User: The target is an HMA domain-containing protein from Orenia: MKKKVYLENIESEEDLDLIKGNLKEIDEIKFVNVDAKDNSITATLKKQITDQKIKEGIKTVSDCHVEKIYDLD
The starting antibody Fv, numbered sequentially along each chain, is: VH: EVQLLESGGGLVQPGGSLRLSCAASGFTFSRYAMSWVRQAPGKGLEWVSAIDYDGSEIYYADSVKGRFTISRDNSKNTLYLQMNSLRAEDTAVYYCAKRYSLRYYWGQGTLVTVSS VL: DIQMTQSPSSLSASVGDRVTITCRASQSIRFALNWYQQKPGKAPKLLIYAASKLQSGVPSRFSGSGSGTDFTLTISSLQPEDFATYYCQQQYSPLKTTFGQGTKVEIK

Here is the predicted structure of the unmutated complex.
């Protein structure tokens, strides 16, 4: 189970690092991969998570906006 | 470079009103949350109000709620604080701040003095 | 609301001393904690963000640690220019940020 998240308003790779660090602490998330060229992250899940919980995790540490979230399997 | 220039401070009597402005440059203003923070003489930093990048979320400290109104004009790159029913305890330097990746960039501040 | 309690309110120390300032949050803020230095008549200066990340241009004698509710700012060897007031700030609630009450550091 994976979710791919596309982001807007990224000023630097530091924004992506902060987002990765915060999302890794969410119980439903197993690990997070960052694609800076694609302005996206991929969250690999232990169990289901709402899109809202992912969006809150991103907003907490950045000024990035979630453009779109895709479910991947 | 990021620049935040506050203006509109001054001397006002209790019960009076002032409108503070913060002119922003060096970044895309419409993409960032903005805040007002104040500091009374010899006292600590007190968050006053914040507004999200598009104005959709607005919050106030309990000490100013109902008397102060934050607003922004994204076409003019300007943040505002309308302060009504001013009290002596509102005397402070008021700072404009841009939120940036868990951080604030600060303006230089503008002094508001509320005194009879 | 998230309350930030800072300790001590003030301290006196000598040049070269190790200084430790603590900040406690009323609920978990994970790593969303900043430390500022402020000198009289100046805007606050960011020292540490995200609990432990050193801001560019800040001397390496400053460090931050902690997560969740308990955070520490350390000055490993106090210098005369470190006379200032220090504030912690939570940004876990980004539109309802709050500050600790401040710690005044006096150098003898």
């Amino acid at each position: 189970m994976k979710k791919k998240v596309y982001l807007e308003n990224i000023e630097s790779e530091e924004d992506l690092d902060l987002i990765k660090g915060n999302l890794k602490e969410i119980d439903e998330i197993k690990f997070v991969n960052v694609d800076a060229k694609d302005n996206s992250i991929t969250a690999t899940l232990k169990k289901q998570i709402t899109d809202q919980k992912i969006k809150e995790g991103i907003k907490t540490v950045s000024d990035c906006h979630v453009e779109k979230i895709y479910d991947l399997d | 470079e990021v620049q935040l220039l506050e203006s509109g401070g001054g001397l006002v009597q209790p019960g009076g009103s002032l409108r503070l402005s913060c002119a922003a440059s060096g970044f895309t203003f419409s993409r960032y949350a903005m805040s007002w923070v104040r500091q009374a003489p010899g006292k600590g930093l007190e968050w006053v109000s914040a507004i999200d990048y598009d104005g959709s979320e607005i919050y106030y400290a309990d000490s100013v709620k109902g008397r102060f109104t934050i607003s922004r004009d994204n076409s003019k790159n300007t943040l505002y604080l309308q302060m009504n029913s001013l009290r002596a305890e509102d005397t402070a330097v008021y700072y404009c701040a841009k939120r940036y990746s868990l951080r604030y960039y600060w303006g230089q501040g503008t002094l508001v003095t509320v005194s009879s | 609301d998230i309350q930030m309690t800072q300790s001590p309110s003030s301290l006196s120390a000598s040049v070269g001393d190790r200084v430790t300032i603590t900040c406690r949050a009323s609920q978990s803020i994970r790593f969303a904690l900043n430390w500022y230095q402020q000198k009289p008549g100046k805007a606050p200066k960011l020292l540490i963000y995200a609990a432990s990340k050193l801001q560019s241009g800040v001397p390496s004698r400053f460090s931050g640690s902690g997560s969740g509710t308990d955070f520490t700012l350390t000055i490993s060897s106090l210098q005369p220019e470190d006379f200032a007031t220090y504030y912690c700030q939570q940004q876990y609630s980004p539109l309802k940020t709050t500050f600790g009450q401040g710690t005044k550091v006096e150098i003898k």

Reply: All structures and binding effects discussed here are inferred by computation, not measured.

User: What does light Lys53Arg do?

Reply: It is predicted to be tolerated, scoring level with the parent, the best design so far. In CDR-L2, lysine rests against target Leu18. Arginine keeps that contact and adds a salt bridge to target Asp17, yet brings no net gain, so the parent stays.

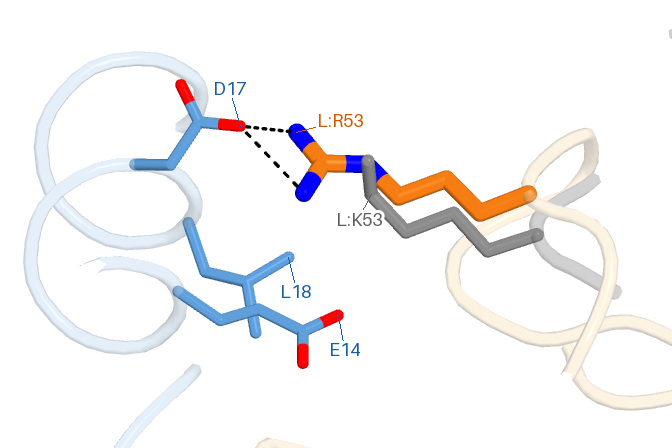
Light Lys53Arg near target Glu14, Asp17 and Leu18, with the old side chain gray, the new one orange and target residues blue. Only one of the repeated predictions is pictured each time, with dashes for its possible hydrogen bonds; the discussion ignores those that don't recur across predictions.

User: What about heavy Tyr32Leu, in CDR-H1?

Reply: Predicted binding is essentially unchanged, and tyrosine stays. Leucine still lies against target Glu11 and Asp63 but cannot form tyrosine's hydrogen bond to Glu11. Other contacts come and go, and new hydrogen bonds from heavy Tyr100 and Ser101 may offset the losses.

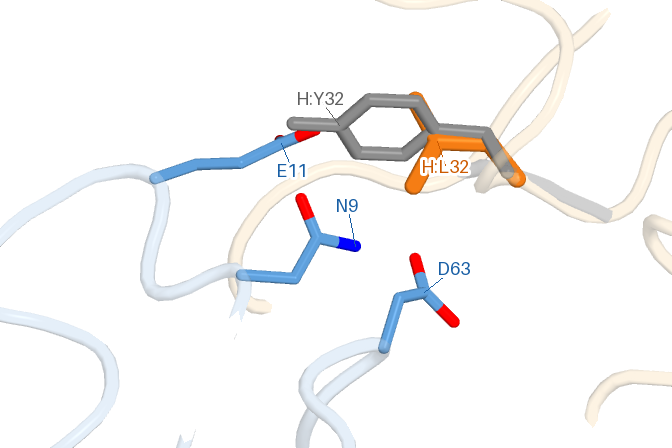
Heavy Tyr32Leu with target Asn9, Glu11 and Asp63.

User: And heavy Ser101Tyr, in CDR-H3?

Reply: This mutation is predicted to impair binding and is dropped. Serine hydrogen-bonds to target Asp15 and, through its backbone, to Asp63. With tyrosine, no reliable bound arrangement emerges, perhaps because the ring is too large for this polar spot.

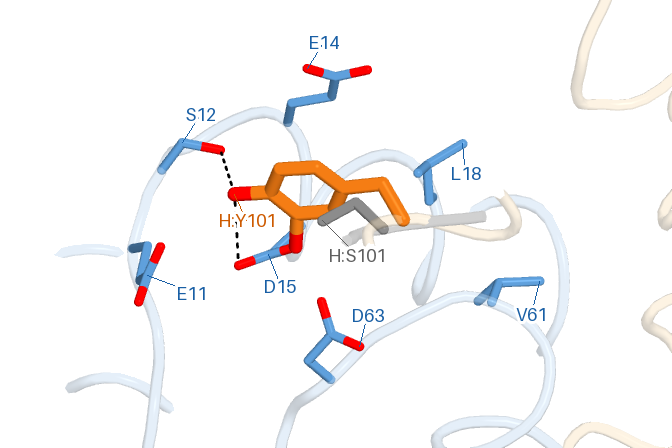
Heavy Ser101Tyr amid target Glu11, Ser12, Glu14, Asp15, Leu18, Val61 and Asp63.

User: How does heavy Tyr32Ser fare?

Reply: It scores above the parent and is carried forward. Serine gives up tyrosine's hydrogen bond and packing, only grazing target Asn9, Glu11 and Asp63. However, heavy Arg31 gains a salt bridge to target Glu8 and a backbone hydrogen bond to His65, while heavy Lys98 pairs with target Glu11. A small polar side chain may let these neighbors engage, outweighing a few contacts lost elsewhere.

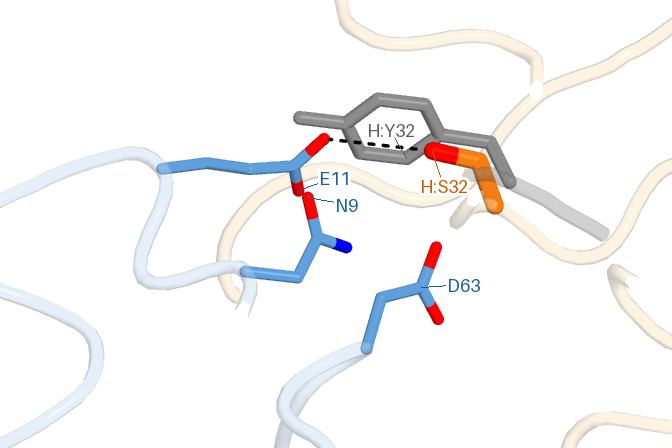
Heavy Tyr32Ser beside target Asn9, Glu11 and Asp63.

User: What happens with heavy Phe27His?

Reply: Predicted binding is weaker, so phenylalanine remains. It only brushes target Glu11, and histidine makes no lasting contact. Yet the bonds just gained by heavy Arg31 and Lys98 disappear, suggesting that phenylalanine supports the shape of CDR-H1.

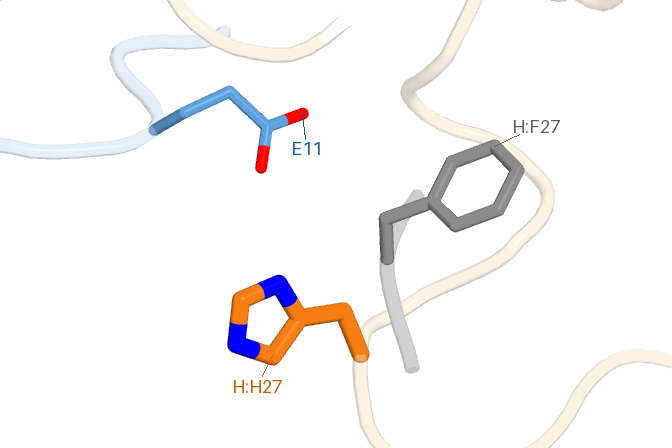
Heavy Phe27His near target Glu11.

User: What does heavy Arg103Lys do in CDR-H3?

Reply: It is predicted to diminish binding and is discarded. Arginine forms a salt bridge with target Glu14, whereas lysine hardly reaches it. The charge is the same, so arginine's length and broad guanidinium group probably matter.

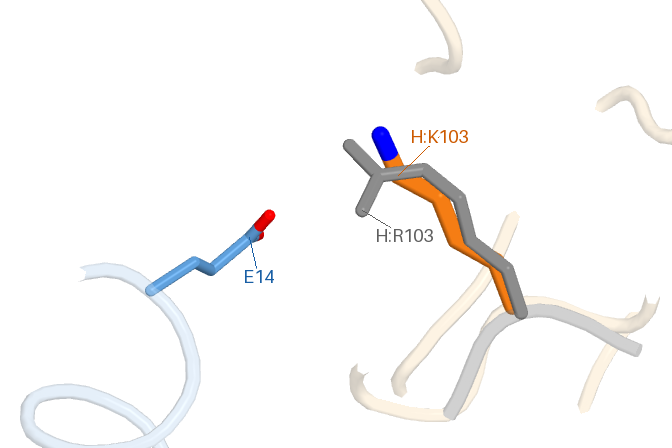
Heavy Arg103Lys with target Glu14.

User: How about light Phe31Tyr, in CDR-L1?

Reply: The variant scores below the parent and is set aside. Phenylalanine sits against target Gly21, Asn22 and Val61, while tyrosine loses these contacts and merely skims Asp17. The added hydroxyl may fit poorly on this partly nonpolar surface.

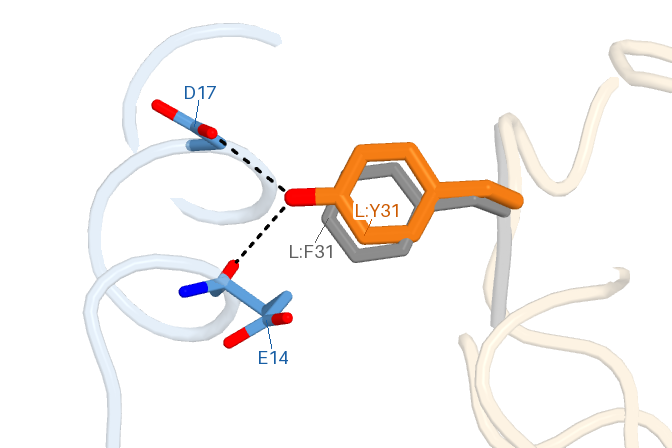
Light Phe31Tyr with target Glu14 and Asp17, the old binder overlaid on the new pose.

User: What comes of heavy Ser32His?

Reply: It is predicted to be damaging, and serine stays. Histidine makes more direct contact, hydrogen-bonding to target Glu11 and Asp63. But heavy Lys98 loses a salt bridge to target Asp63, and heavy Tyr100 and Ser101 lose hydrogen bonds to target Glu11 and Ser12. Histidine seems to form its bonds at the expense of CDR-H3.

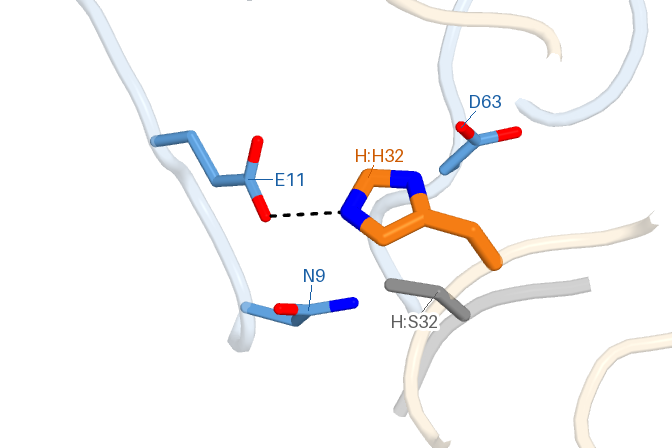
Heavy Ser32His among target Asn9, Glu11 and Asp63.

User: And light Arg30Asn, in CDR-L1?

Reply: This step is predicted to boost binding and yields the new parent. Arginine hydrogen-bonds to both the side chain and backbone of target Asn22; asparagine keeps only the side-chain bond. Meanwhile, light Phe31 gains contact with target Leu18, so the shorter residue may let that ring settle against the helix.

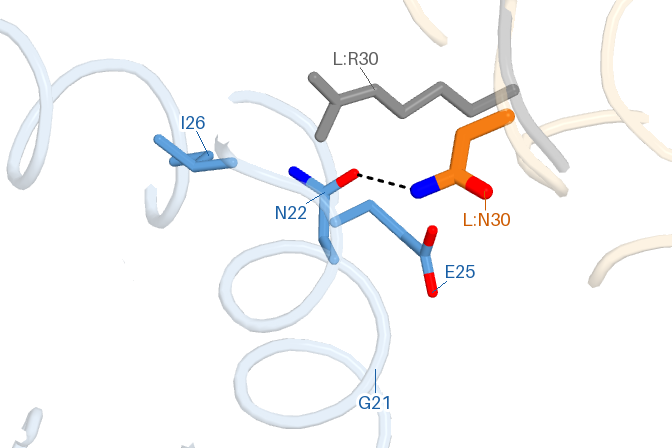
Light Arg30Asn near target Gly21, Asn22, Glu25 and Ile26.

User: What is the effect of heavy Leu102Arg?

Reply: Predicted binding is far weaker, and leucine is retained. It nestles from CDR-H3 against target Leu18 and Val61, whereas the arginine variant cannot be placed on the target with confidence. Pushing a long, charged side chain into this hydrophobic patch is probably costly.

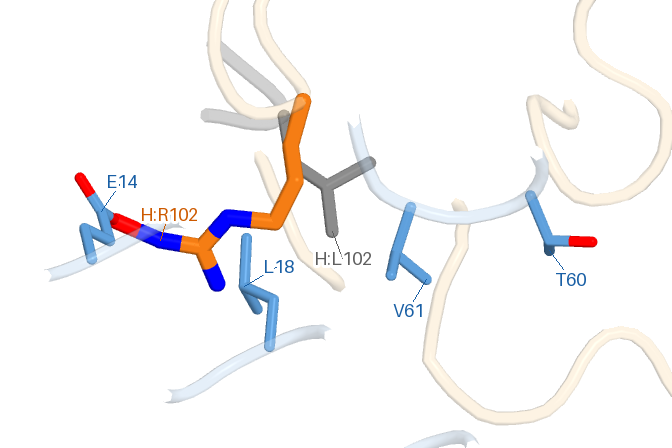
Heavy Leu102Arg with target Glu14, Leu18, Thr60 and Val61.

User: What about heavy Ser32Gly?

Reply: It scores below the parent and is not kept. Serine's faint contacts with target Asn9, Glu11 and Asp63 shrink to a brush with Asp63. That hardly explains the decline, though glycine may loosen the loop. Small size alone does not seem sufficient here.

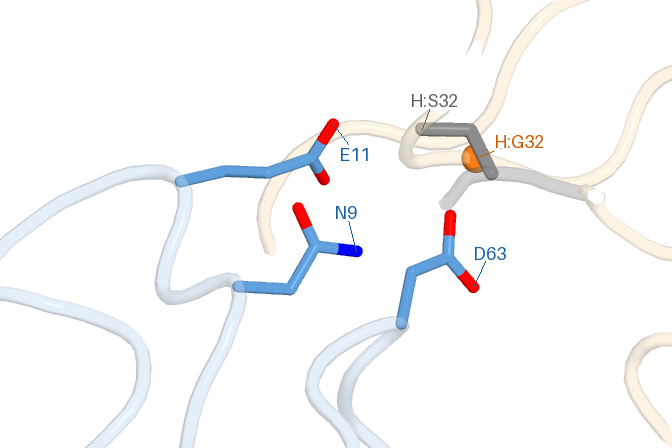
Heavy Ser32Gly near target Asn9, Glu11 and Asp63.

User: How does heavy Tyr100Lys do in CDR-H3?

Reply: The mutation is predicted to be advantageous and joins the parent. Tyrosine lies against target Glu11 and hydrogen-bonds to its backbone, and lysine keeps only the packing. The contacts do not explain the gain. Positive charge may suit this acidic surface, although no salt bridge appears.

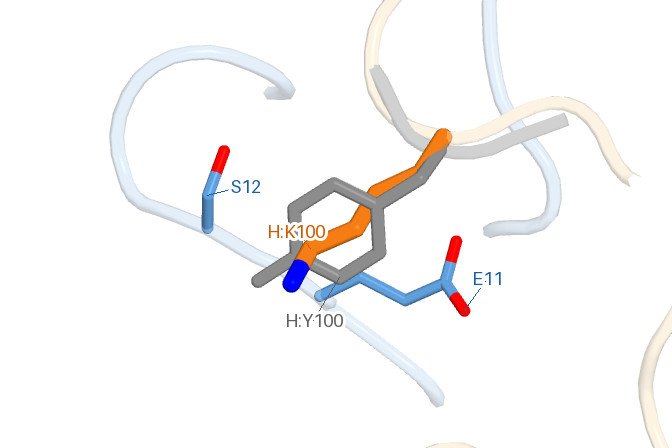
Heavy Tyr100Lys beside target Glu11 and Ser12.

User: And light Thr97Ile, in CDR-L3?

Reply: Predicted binding stays about the same, so the parent stands. Neither residue makes steady contact with the target, which likely explains why losing the hydroxyl matters little.

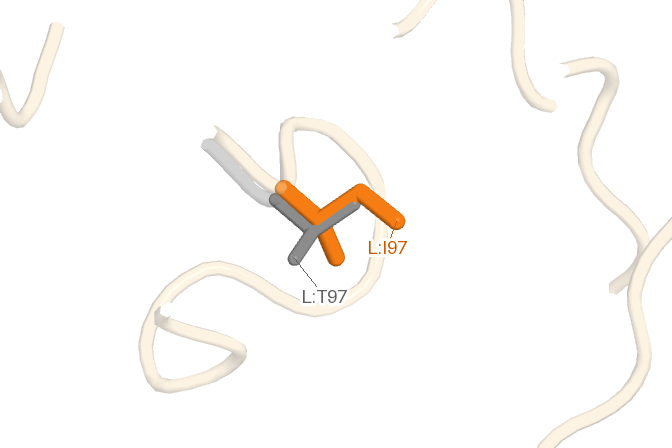
Light Thr97Ile, with no target residue close enough to draw.

User: What does light Ala32Leu do in CDR-L1?

Reply: It is predicted to be tolerated but is not adopted. Alanine has no stable contact, while leucine reaches target Val61. However, heavy Arg31 loses its hold on target His65, and heavy Arg99 loses a hydrogen bond to the backbone of target Ser62, possibly canceling the benefit.

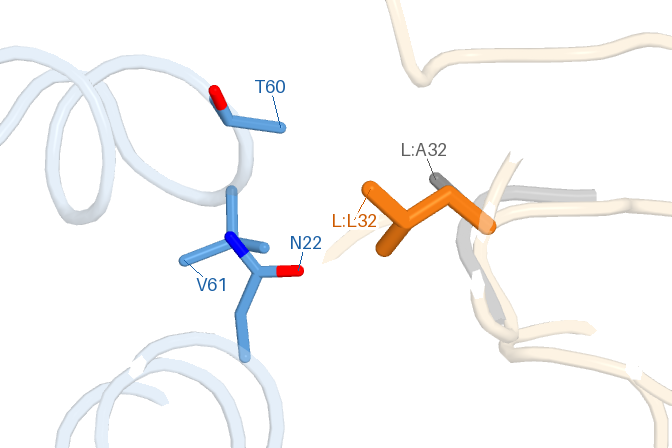
Light Ala32Leu with target Asn22, Thr60 and Val61.

User: How does light Lys53Arg fare on the current parent?

Reply: Again it scores about level, and lysine stays. Here lysine only grazes target Glu14 and Leu18, while arginine leans on Leu18 and forms salt bridges with Glu14 and Asp17. These pairs may gain little over contact with water.

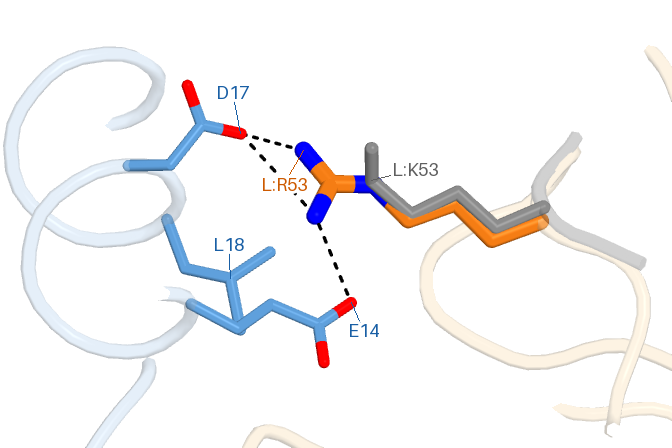
Light Lys53Arg alongside target Glu14, Asp17 and Leu18.

User: Which design is best overall?

Reply: The one carrying heavy Tyr32Ser, light Arg30Asn and heavy Tyr100Lys. It scores far above the start, with a confidently predicted interface: VH: EVQLLESGGGLVQPGGSLRLSCAASGFTFSRSAMSWVRQAPGKGLEWVSAIDYDGSEIYYADSVKGRFTISRDNSKNTLYLQMNSLRAEDTAVYYCAKRKSLRYYWGQGTLVTVSS VL: DIQMTQSPSSLSASVGDRVTITCRASQSINFALNWYQQKPGKAPKLLIYAASKLQSGVPSRFSGSGSGTDFTLTISSLQPEDFATYYCQQQYSPLKTTFGQGTKVEIK

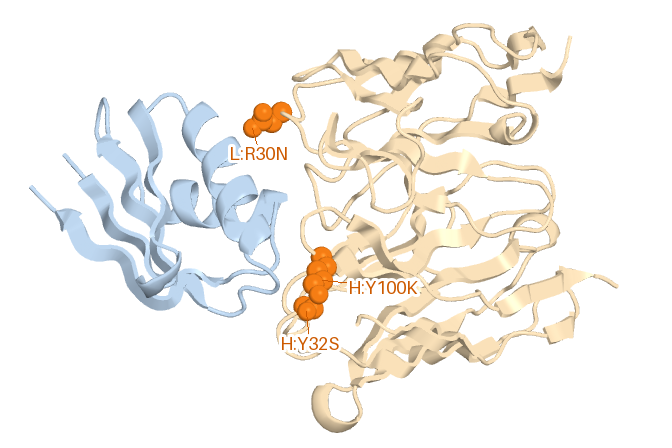
The final complex, with the target pale blue, the binder pale orange and side chains that differ from the start as orange spheres.

User: What does this target want from a binder?

Reply: The predictions favor nonpolar side chains on target Leu18 and Val61, supplied by heavy Leu102 and light Phe31, with positive charge facing the nearby acids. Heavy Arg31 pairs with target Glu8, heavy Lys98 with Glu11 and Asp63, heavy Arg99 with Asp63, and heavy Arg103 with Glu14, while heavy Lys100 lies against Glu11. Target Lys59 takes the opposite charge, from heavy Asp52 and Glu57. Of these salt-bridging residues, only Arg103 is tested by mutation.

Compact polar residues are favored at heavy 32, heavy 101 and light 30, with phenylalanine at heavy 27 as likely loop support. The predictions argue against charge at heavy 102, tyrosine at heavy 101 or light 31, lysine at heavy 103, and histidine or glycine in place of heavy Ser32. An added contact need not improve predicted binding, especially when it costs other residues theirs.